# Side-chain changes in a minibinder against a bacterial ABM domain-containing protein

Target sequence: MATERKIGAFLEITMKVNESDRVAAASVYTKYRQPFLDTIAGAASKQLLVREEDVQVLHGFTSLAEAEGYLKSDLFNQDVVVELKPFFQAAPDIKIYSVVG

Starting binder sequence: SAEEAEKEFKELVRKKLNNHLKKLLKEVKEKKLGDELAKKLIEINKEAFKEAVKIYRRTEGKSFEPVAQSLFKKWYESEQLIKKYAKEKAAQ

In silico complex, binder last:
């Protein structure tokens, strides 16, 4: 486990969450931040970004393939998504970007 | 092989969709929202599987992002339908 990890891809999951639910949704993010970093292949960073209209979990990975692998993982599908489902006000938006520069 | 990879993809998606459908049908039963809703949720589940396979083939299995997006849209459609039926029942 190197203390320095080069990020080659980002996964952006953007969600509309009512203001009254934001603290609860953030608690789910906080609960799963370290398990993501500790157990997901290629996980390099995880941040919660907020603005008035939505929130976004920004995931950094060492590679695109590892970002794809996370979307298939039990941690994402059985734990994170399940606990976040009550807070969604629209279908979440999912985007993966490769880092080129 | 490509055939084995597609079989594994179908198994993954089928398992996820069926687990989700079981939870939805339990909610329909507990809230007494009726057989019409149950049938619609089952149909959405079938459509979600077919669409996931179409996307898998179009992308040659190289990207799961559009599959995941499609499954979330179908999940959201199902949740909105449950809310609609619950609202209509409460108004009776």
């Amino acid at each position: 486990m190197a203390t320095e990890r080069k990020i080659g891809a980002f996964l952006e999951i953007t969600m509309k969450v009512n203001e009254s639910d934001r603290v609860a949704a953030a608690s789910v993010y906080t609960k799963y931040r370290q398990p993501f970093l500790d157990t997901i292949a290629g996980a390099a960073s995880k941040q919660l970004l907020v603005r008035e209209e939505d929130v976004q979990v920004l995931h950094g990975f060492t590679s695109l393939a590892e970002a794809e692998g996370y979307l298939k993982s039990d941690l994402f599908n059985q734990d994170v998504v399940v606990e976040l489902k009550p807070f969604f006000q629209a279908a979440p938006d999912i985007k993966i970007y490769s880092v080129v520069g | 092989s490509a055939e084995e990879a597609e079989k594994e993809f179908k198994e993954l998606v089928r398992k996820k969709l069926n687990n989700h459908l079981k939870k939805l049908l339990k909610e329909v039963k507990e809230k007494k929202l009726g057989d019409e809703l149950a049938k619609k949720l089952i149909e959405i589940n079938k459509e979600a599987f077919k669409e996931a396979v179409k996307i898998y083939r179009r992308t040659e299995g190289k990207s799961f992002e559009p599959v995941a997006q499609s499954l979330f849209k179908k999940w959201y459609e199902s949740e909105q339908l449950i809310k609609k039926y619950a609202k209509e029942k409460a108004a009776q």

The target is a bacterial ABM domain-containing protein. Its site spans a helical stretch from Glu68 to Pro86, a loop from Phe88 to Pro92, and a strand running to Ile96. The 92-residue binder meets it mainly through helix 3, with helix 1 alongside.

All structures and effects on binding here are computed, and none has been tested experimentally. Each round is compared with the parent sequence, meaning the best design up to that point.

## Round 1: Tyr76→Gln

The binder's Tyr76, on helix 3, rests against target Ala90 and Ala91 and hydrogen-bonds to the Gln89 backbone. Glutamine here is expected to reduce affinity sharply. The variant has no reliably modeled binding mode, perhaps because a flexible amide cannot cover the loop as a ring does.

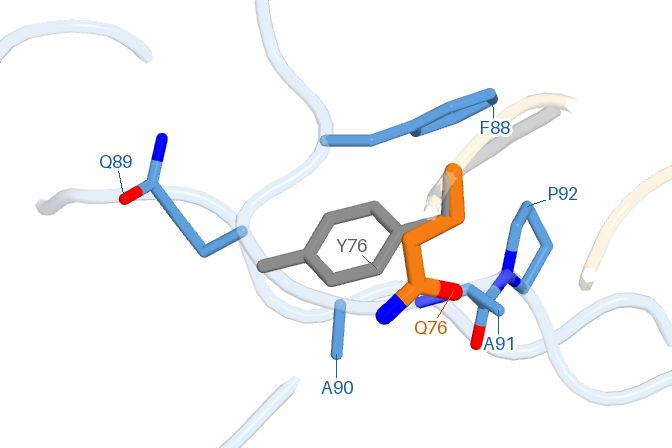
Tyr76→Gln overlaid on the parent's pose, with the old side chain gray, the new one orange and target Phe88 through Pro92 blue. In every panel, a dashed line is a polar contact in that particular model; the text counts only contacts that most of the models share.

## Round 2: Tyr76→Gly

Glycine removes the same loop-facing side chain altogether. A large loss of affinity is predicted, and the binder's placement is again uncertain. Lost ring contacts and glycine's poor helix propensity could both contribute.

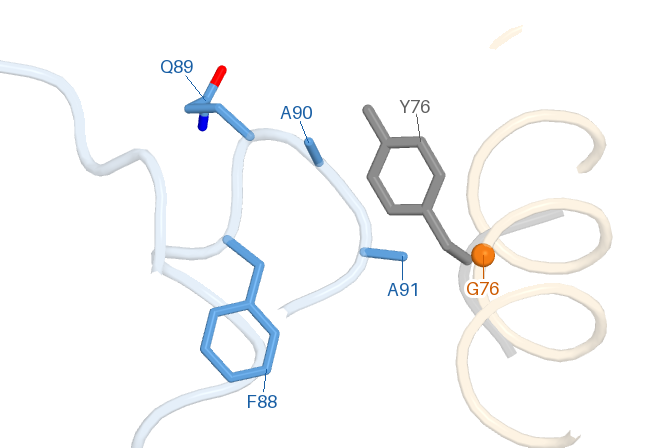
Tyr76→Gly overlaid on the parent's pose, beside target Phe88 through Ala91.

## Round 3: Lys16→Met/Phe72→Arg

Lys16, on binder helix 1, only grazes target Lys72 and Asn77, while Phe72, on helix 3, nestles among target Phe76, Val81, Pro92 and Ile94. Together the changes are expected to reduce affinity greatly. No convincing complex emerges. A charge in that hydrophobic pocket is the likelier cause, though neither change is tested alone.

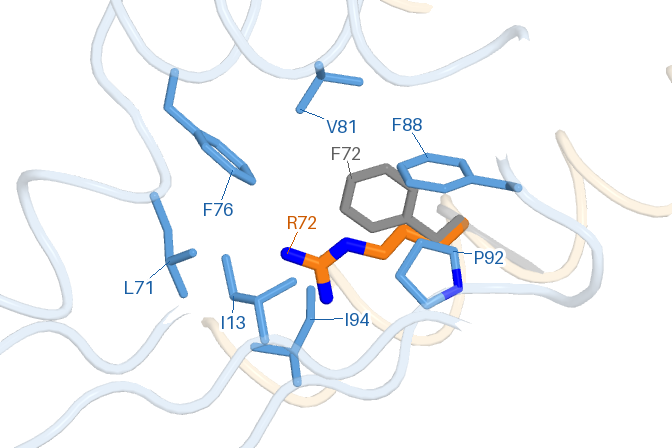
Phe72→Arg overlaid on the parent's pose, among target residues including Phe76, Val81, Pro92 and Ile94.

## Round 4: Glu65→Met

On binder helix 3, Glu65 lies along target Ile94, Lys95 and Ile96 and hydrogen-bonds to the Ile96 backbone. Predicted affinity falls with methionine. Its side chain cannot readily replace that bond, but without a dependable model of the complex the cause stays open.

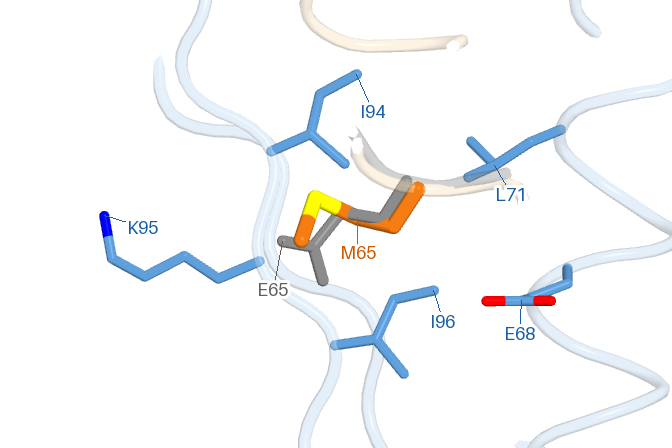
Glu65→Met near target Ile94, Lys95 and Ile96.

## Round 5: Tyr76→Phe

This change removes only the hydroxyl from binder Tyr76, the residue bonded to the target's Gln89 backbone. It is expected to enhance affinity, and Phe76 enters the parent sequence. The hydrogen bond goes, and the ring lies against target Phe88, Gln89, Ala90 and Ala91. Taken with the glutamine and glycine results, this suggests that the loop favors a broad nonpolar face over a polar partner.

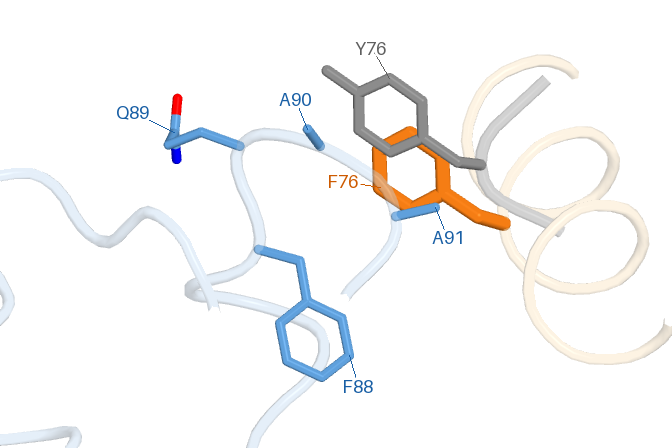
Tyr76→Phe beside target Phe88 through Ala91.

## Round 6: Phe64→Ile

Phe64, at the start of binder helix 3, touches target Glu68, Leu71 and Lys72, and its backbone hydrogen-bonds to Glu68. Expected affinity drops steeply with isoleucine. The backbone bond and the Glu68 and Lys72 contacts survive, but the Leu71 contact is lost. The shorter, branched side chain probably lacks the ring's reach.

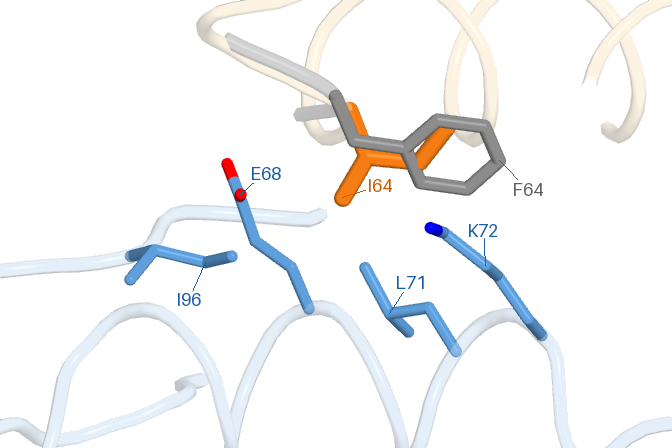
Phe64→Ile with target Glu68, Leu71, Lys72 and Ile96.

## Round 7: Lys23→Leu

From binder helix 1, Lys23 hydrogen-bonds to target Gln78. Leucine leaves predicted affinity about the same and is not kept. It touches target Val82 instead, possibly trading a polar contact for a hydrophobic one of similar worth.

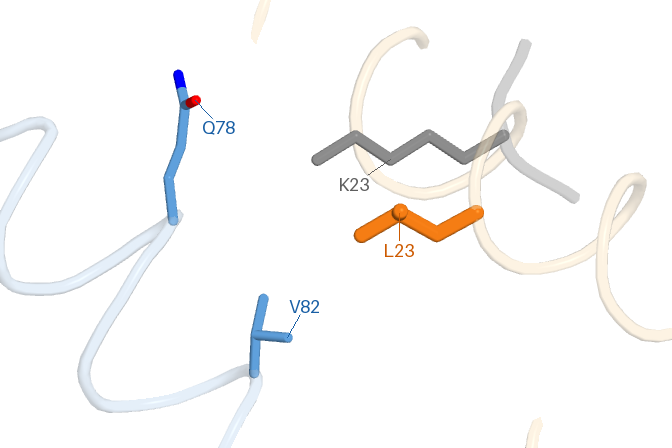
Lys23→Leu near target Gln78 and Val82.

## Round 8: Lys16→Asn

In the current parent sequence, binder Lys16 hydrogen-bonds to the backbone of target Lys72. Asparagine is expected to enhance affinity and is carried forward.

Asn16 sits against target Asn77 and hydrogen-bonds to Gln78. Nearby, binder Lys15 gains a salt bridge to target Asp74, while binder Lys23 loses its bond to Gln78. The shorter amide may let helix 1 settle more snugly on this polar patch.

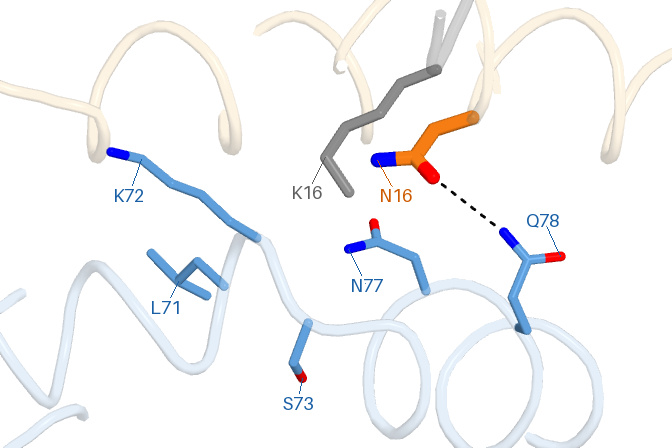
Lys16→Asn with target Lys72, Asn77 and Gln78.

## Round 9: Lys15→Gly

Binder Lys15 supplies that new salt bridge to target Asp74. With glycine, no appreciable shift in affinity is predicted, and the parent sequence stands. Gly15 has no lasting target contact, so the bridge seems to add little, as is common for ion pairs competing with water.

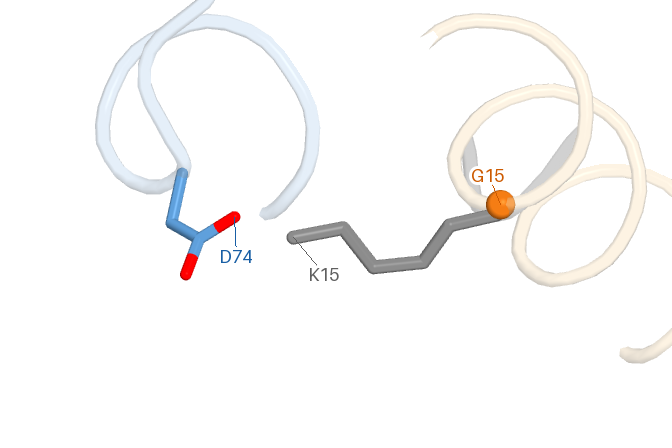
Lys15→Gly opposite target Asp74.

## Round 10: Lys73→Glu

Lys73, on binder helix 3, just brushes target Ala91. Reversing its charge is expected to leave affinity essentially unchanged, so lysine stays. Glu73 makes fuller contact with Ala91, but an alanine's methyl group presumably has little preference for either charge.

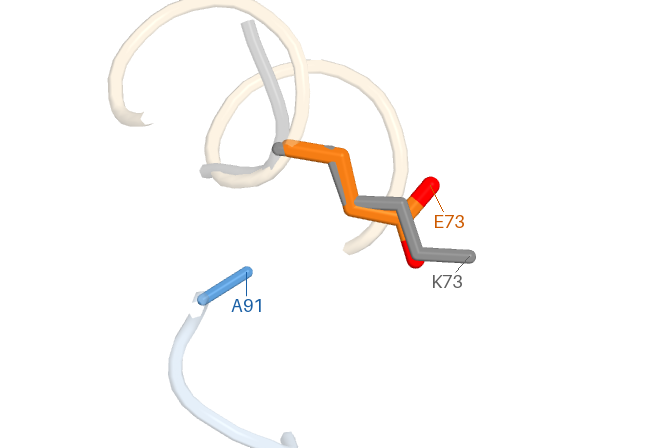
Lys73→Glu beside target Ala91.

## Round 11: Lys15→Arg

Arginine replaces the binder lysine paired with target Asp74. Predicted affinity holds level, and the change is not adopted. Arg15 keeps the salt bridge, while binder Asn16 loses its hydrogen bond to target Gln78. That bond alone may therefore not explain the result of round 8.

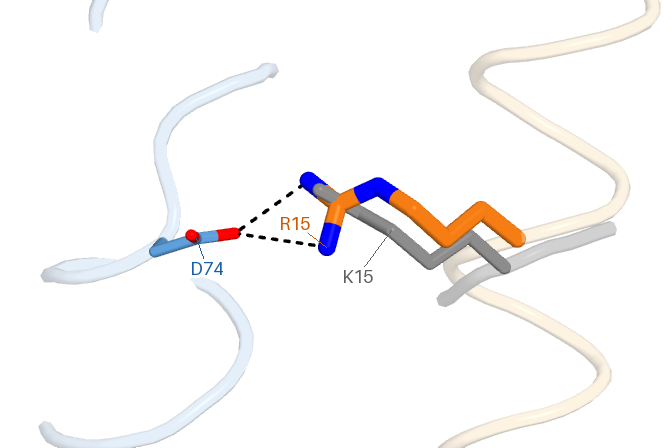
Lys15→Arg opposite target Asp74.

## Round 12: Phe64→Tyr/Glu65→Leu

Binder Phe64 contacts target Glu68, Leu71 and Lys72, while its neighbor Glu65 touches target Ile94 and Lys95 and bonds to the Ile96 backbone. The pair of changes is expected to enhance affinity, and both join the parent sequence.

Tyr64 retains the backbone bond to Glu68 and still leans on Leu71 and Lys72. Leu65 meets Ile94 and Ile96, a plausible hydrophobic match, although the methionine result warns that hydrophobicity alone is not enough. Elsewhere, binder Asn19 gains a hydrogen bond to target Gln78, and binder Lys83 gains one to the target's Pro86 backbone. Neither change can be credited separately.

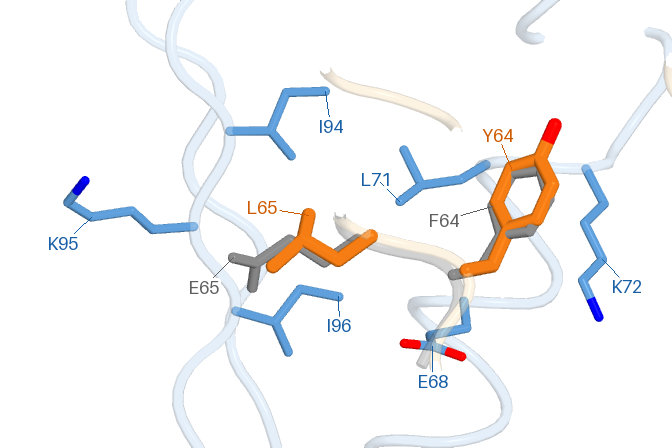
Phe64→Tyr/Glu65→Leu with target Glu68, Leu71, Lys72 and Ile94 through Ile96.

## Round 13: Tyr64→Phe/Lys73→Glu

Binder Tyr64 rests on target Leu71 and Lys72, and binder Lys73 now rests on target Ala91. This combination is expected to reduce affinity and is set aside. Both new residues keep the same partners, so the contacts do not explain the loss. Glu73 is neutral in round 10, which hints at a role for the tyrosine hydroxyl, but that test uses a different parent sequence.

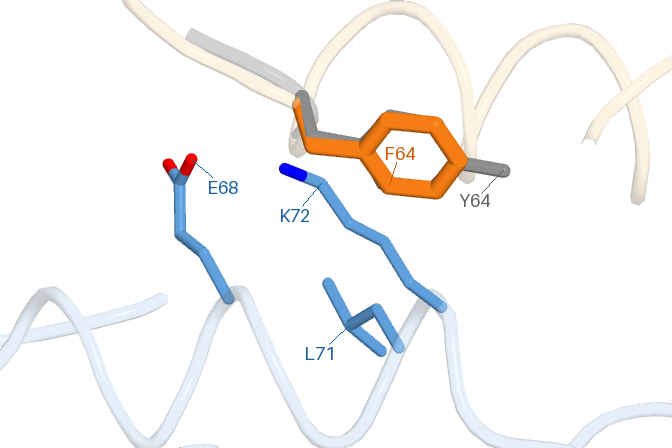
Tyr64→Phe beside target Glu68, Leu71 and Lys72.

## Round 14: Asn19→Phe

Asn19, on binder helix 1, touches target Gln78 and hydrogen-bonds to it. Expected affinity rises with phenylalanine, which becomes part of the parent sequence. The ring gives up the bond but spans target Gln78 and Val82. Covering the valine and the glutamine's methylene groups probably outweighs a surface hydrogen bond.

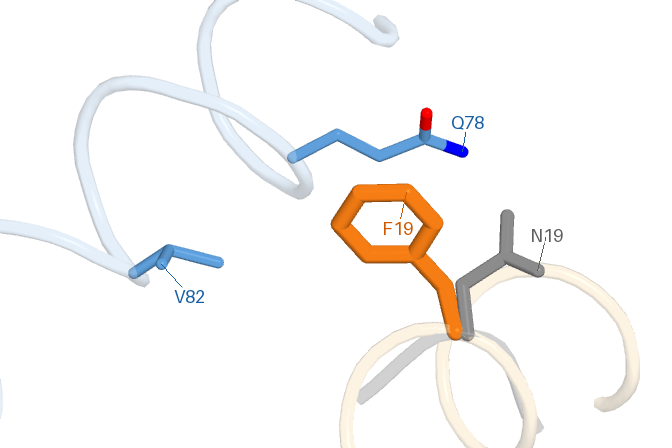
Asn19→Phe with target Gln78 and Val82.

## Round 15: Lys62→His

Lys62 sits in the binder loop before helix 3, in marginal contact with target Glu68. Histidine makes no clear difference to predicted affinity and is not retained. It too scarcely reaches Glu68, suggesting a peripheral position.

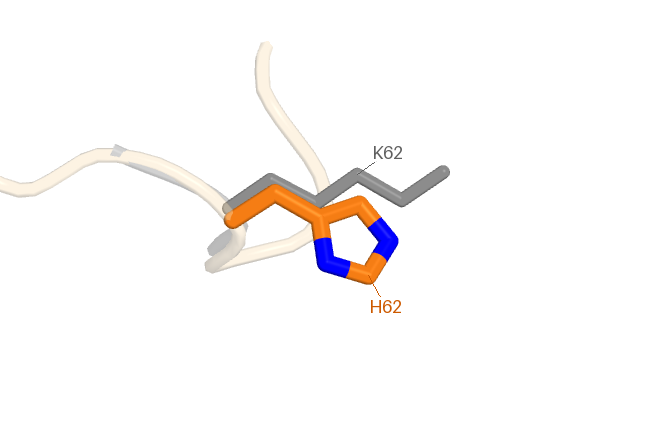
Lys62→His, with no target residue close enough to draw.

## Round 16: Tyr64→Phe/Lys83→Arg

Binder Tyr64 contacts target Leu71 and Lys72. Farther along helix 3, Lys83 touches target Pro86 and bonds to its backbone. Affinity is expected to stay about the same, leaving the parent sequence in place.

Phe64 preserves the tyrosine's contacts, and Arg83 hydrogen-bonds to the backbones of target Lys85, Pro86 and Phe88. Arginine may offset a cost of losing the hydroxyl, or both changes may be nearly neutral.

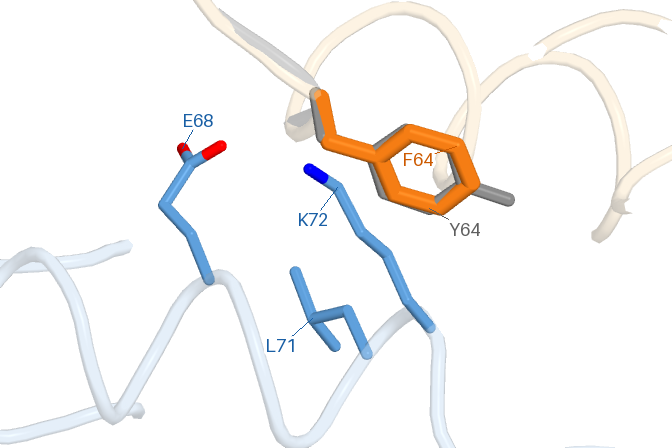
Tyr64→Phe with target Glu68, Leu71 and Lys72.

## Round 17: Lys62→Thr

Threonine shortens the binder loop residue that skims target Glu68. Predicted affinity is again much the same, and lysine remains. Thr62 makes equally little contact, which probably explains the tolerance here.

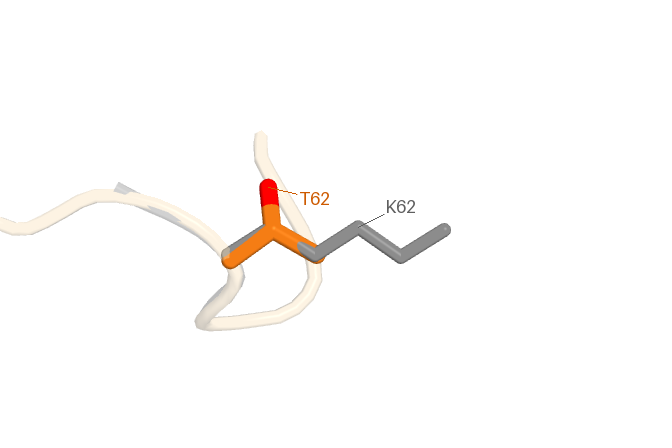
Lys62→Thr, with no target residue near enough to show.

## The best design and what the predictions favor

The best design is the one from round 14: SAEEAEKEFKELVRKNLNFHLKKLLKEVKEKKLGDELAKKLIEINKEAFKEAVKIYRRTEGKSYLPVAQSLFKKWFESEQLIKKYAKEKAAQ

It carries Lys16→Asn/Asn19→Phe/Phe64→Tyr/Glu65→Leu/Tyr76→Phe and is expected to bind far more tightly than the starting binder. Its interface is modeled with confidence.

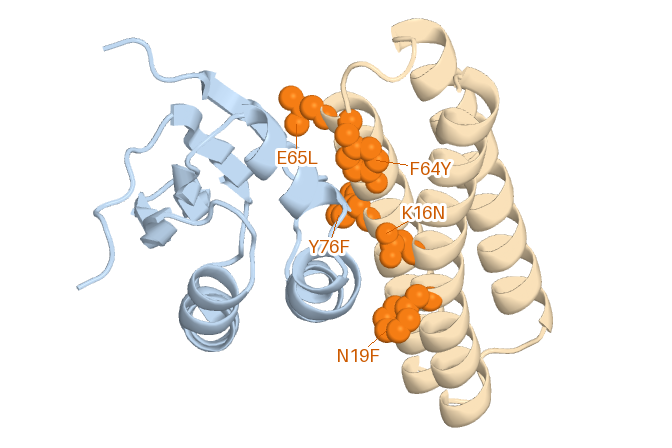
The final complex, with the target pale blue, the binder pale orange and side chains that differ from the start as orange spheres.

The predictions favor a row of aromatic side chains on binder helix 3. Phe72 fills the pocket formed by target Ile13, Phe76, Val81, Phe88, Pro92 and Ile94. Binder Phe76 covers the target's Phe88 to Ala91 loop and does better there than tyrosine. Position 64 favors a ring that reaches target Leu71, and the best design pairs Tyr64 with Leu65, which faces the strand's isoleucines.

On binder helix 1, the favored residues are a short amide at 16, against target Asn77 and Gln78, and a nonpolar ring at 19, over Gln78 and Val82. Binder positions 15, 23, 62 and 73 tolerate the single changes tried, so their charges appear secondary.

The predictions argue against glutamine or glycine at binder position 76, isoleucine at 64, methionine at 65, Phe64 combined with Glu73, and probably a charged side chain at 72.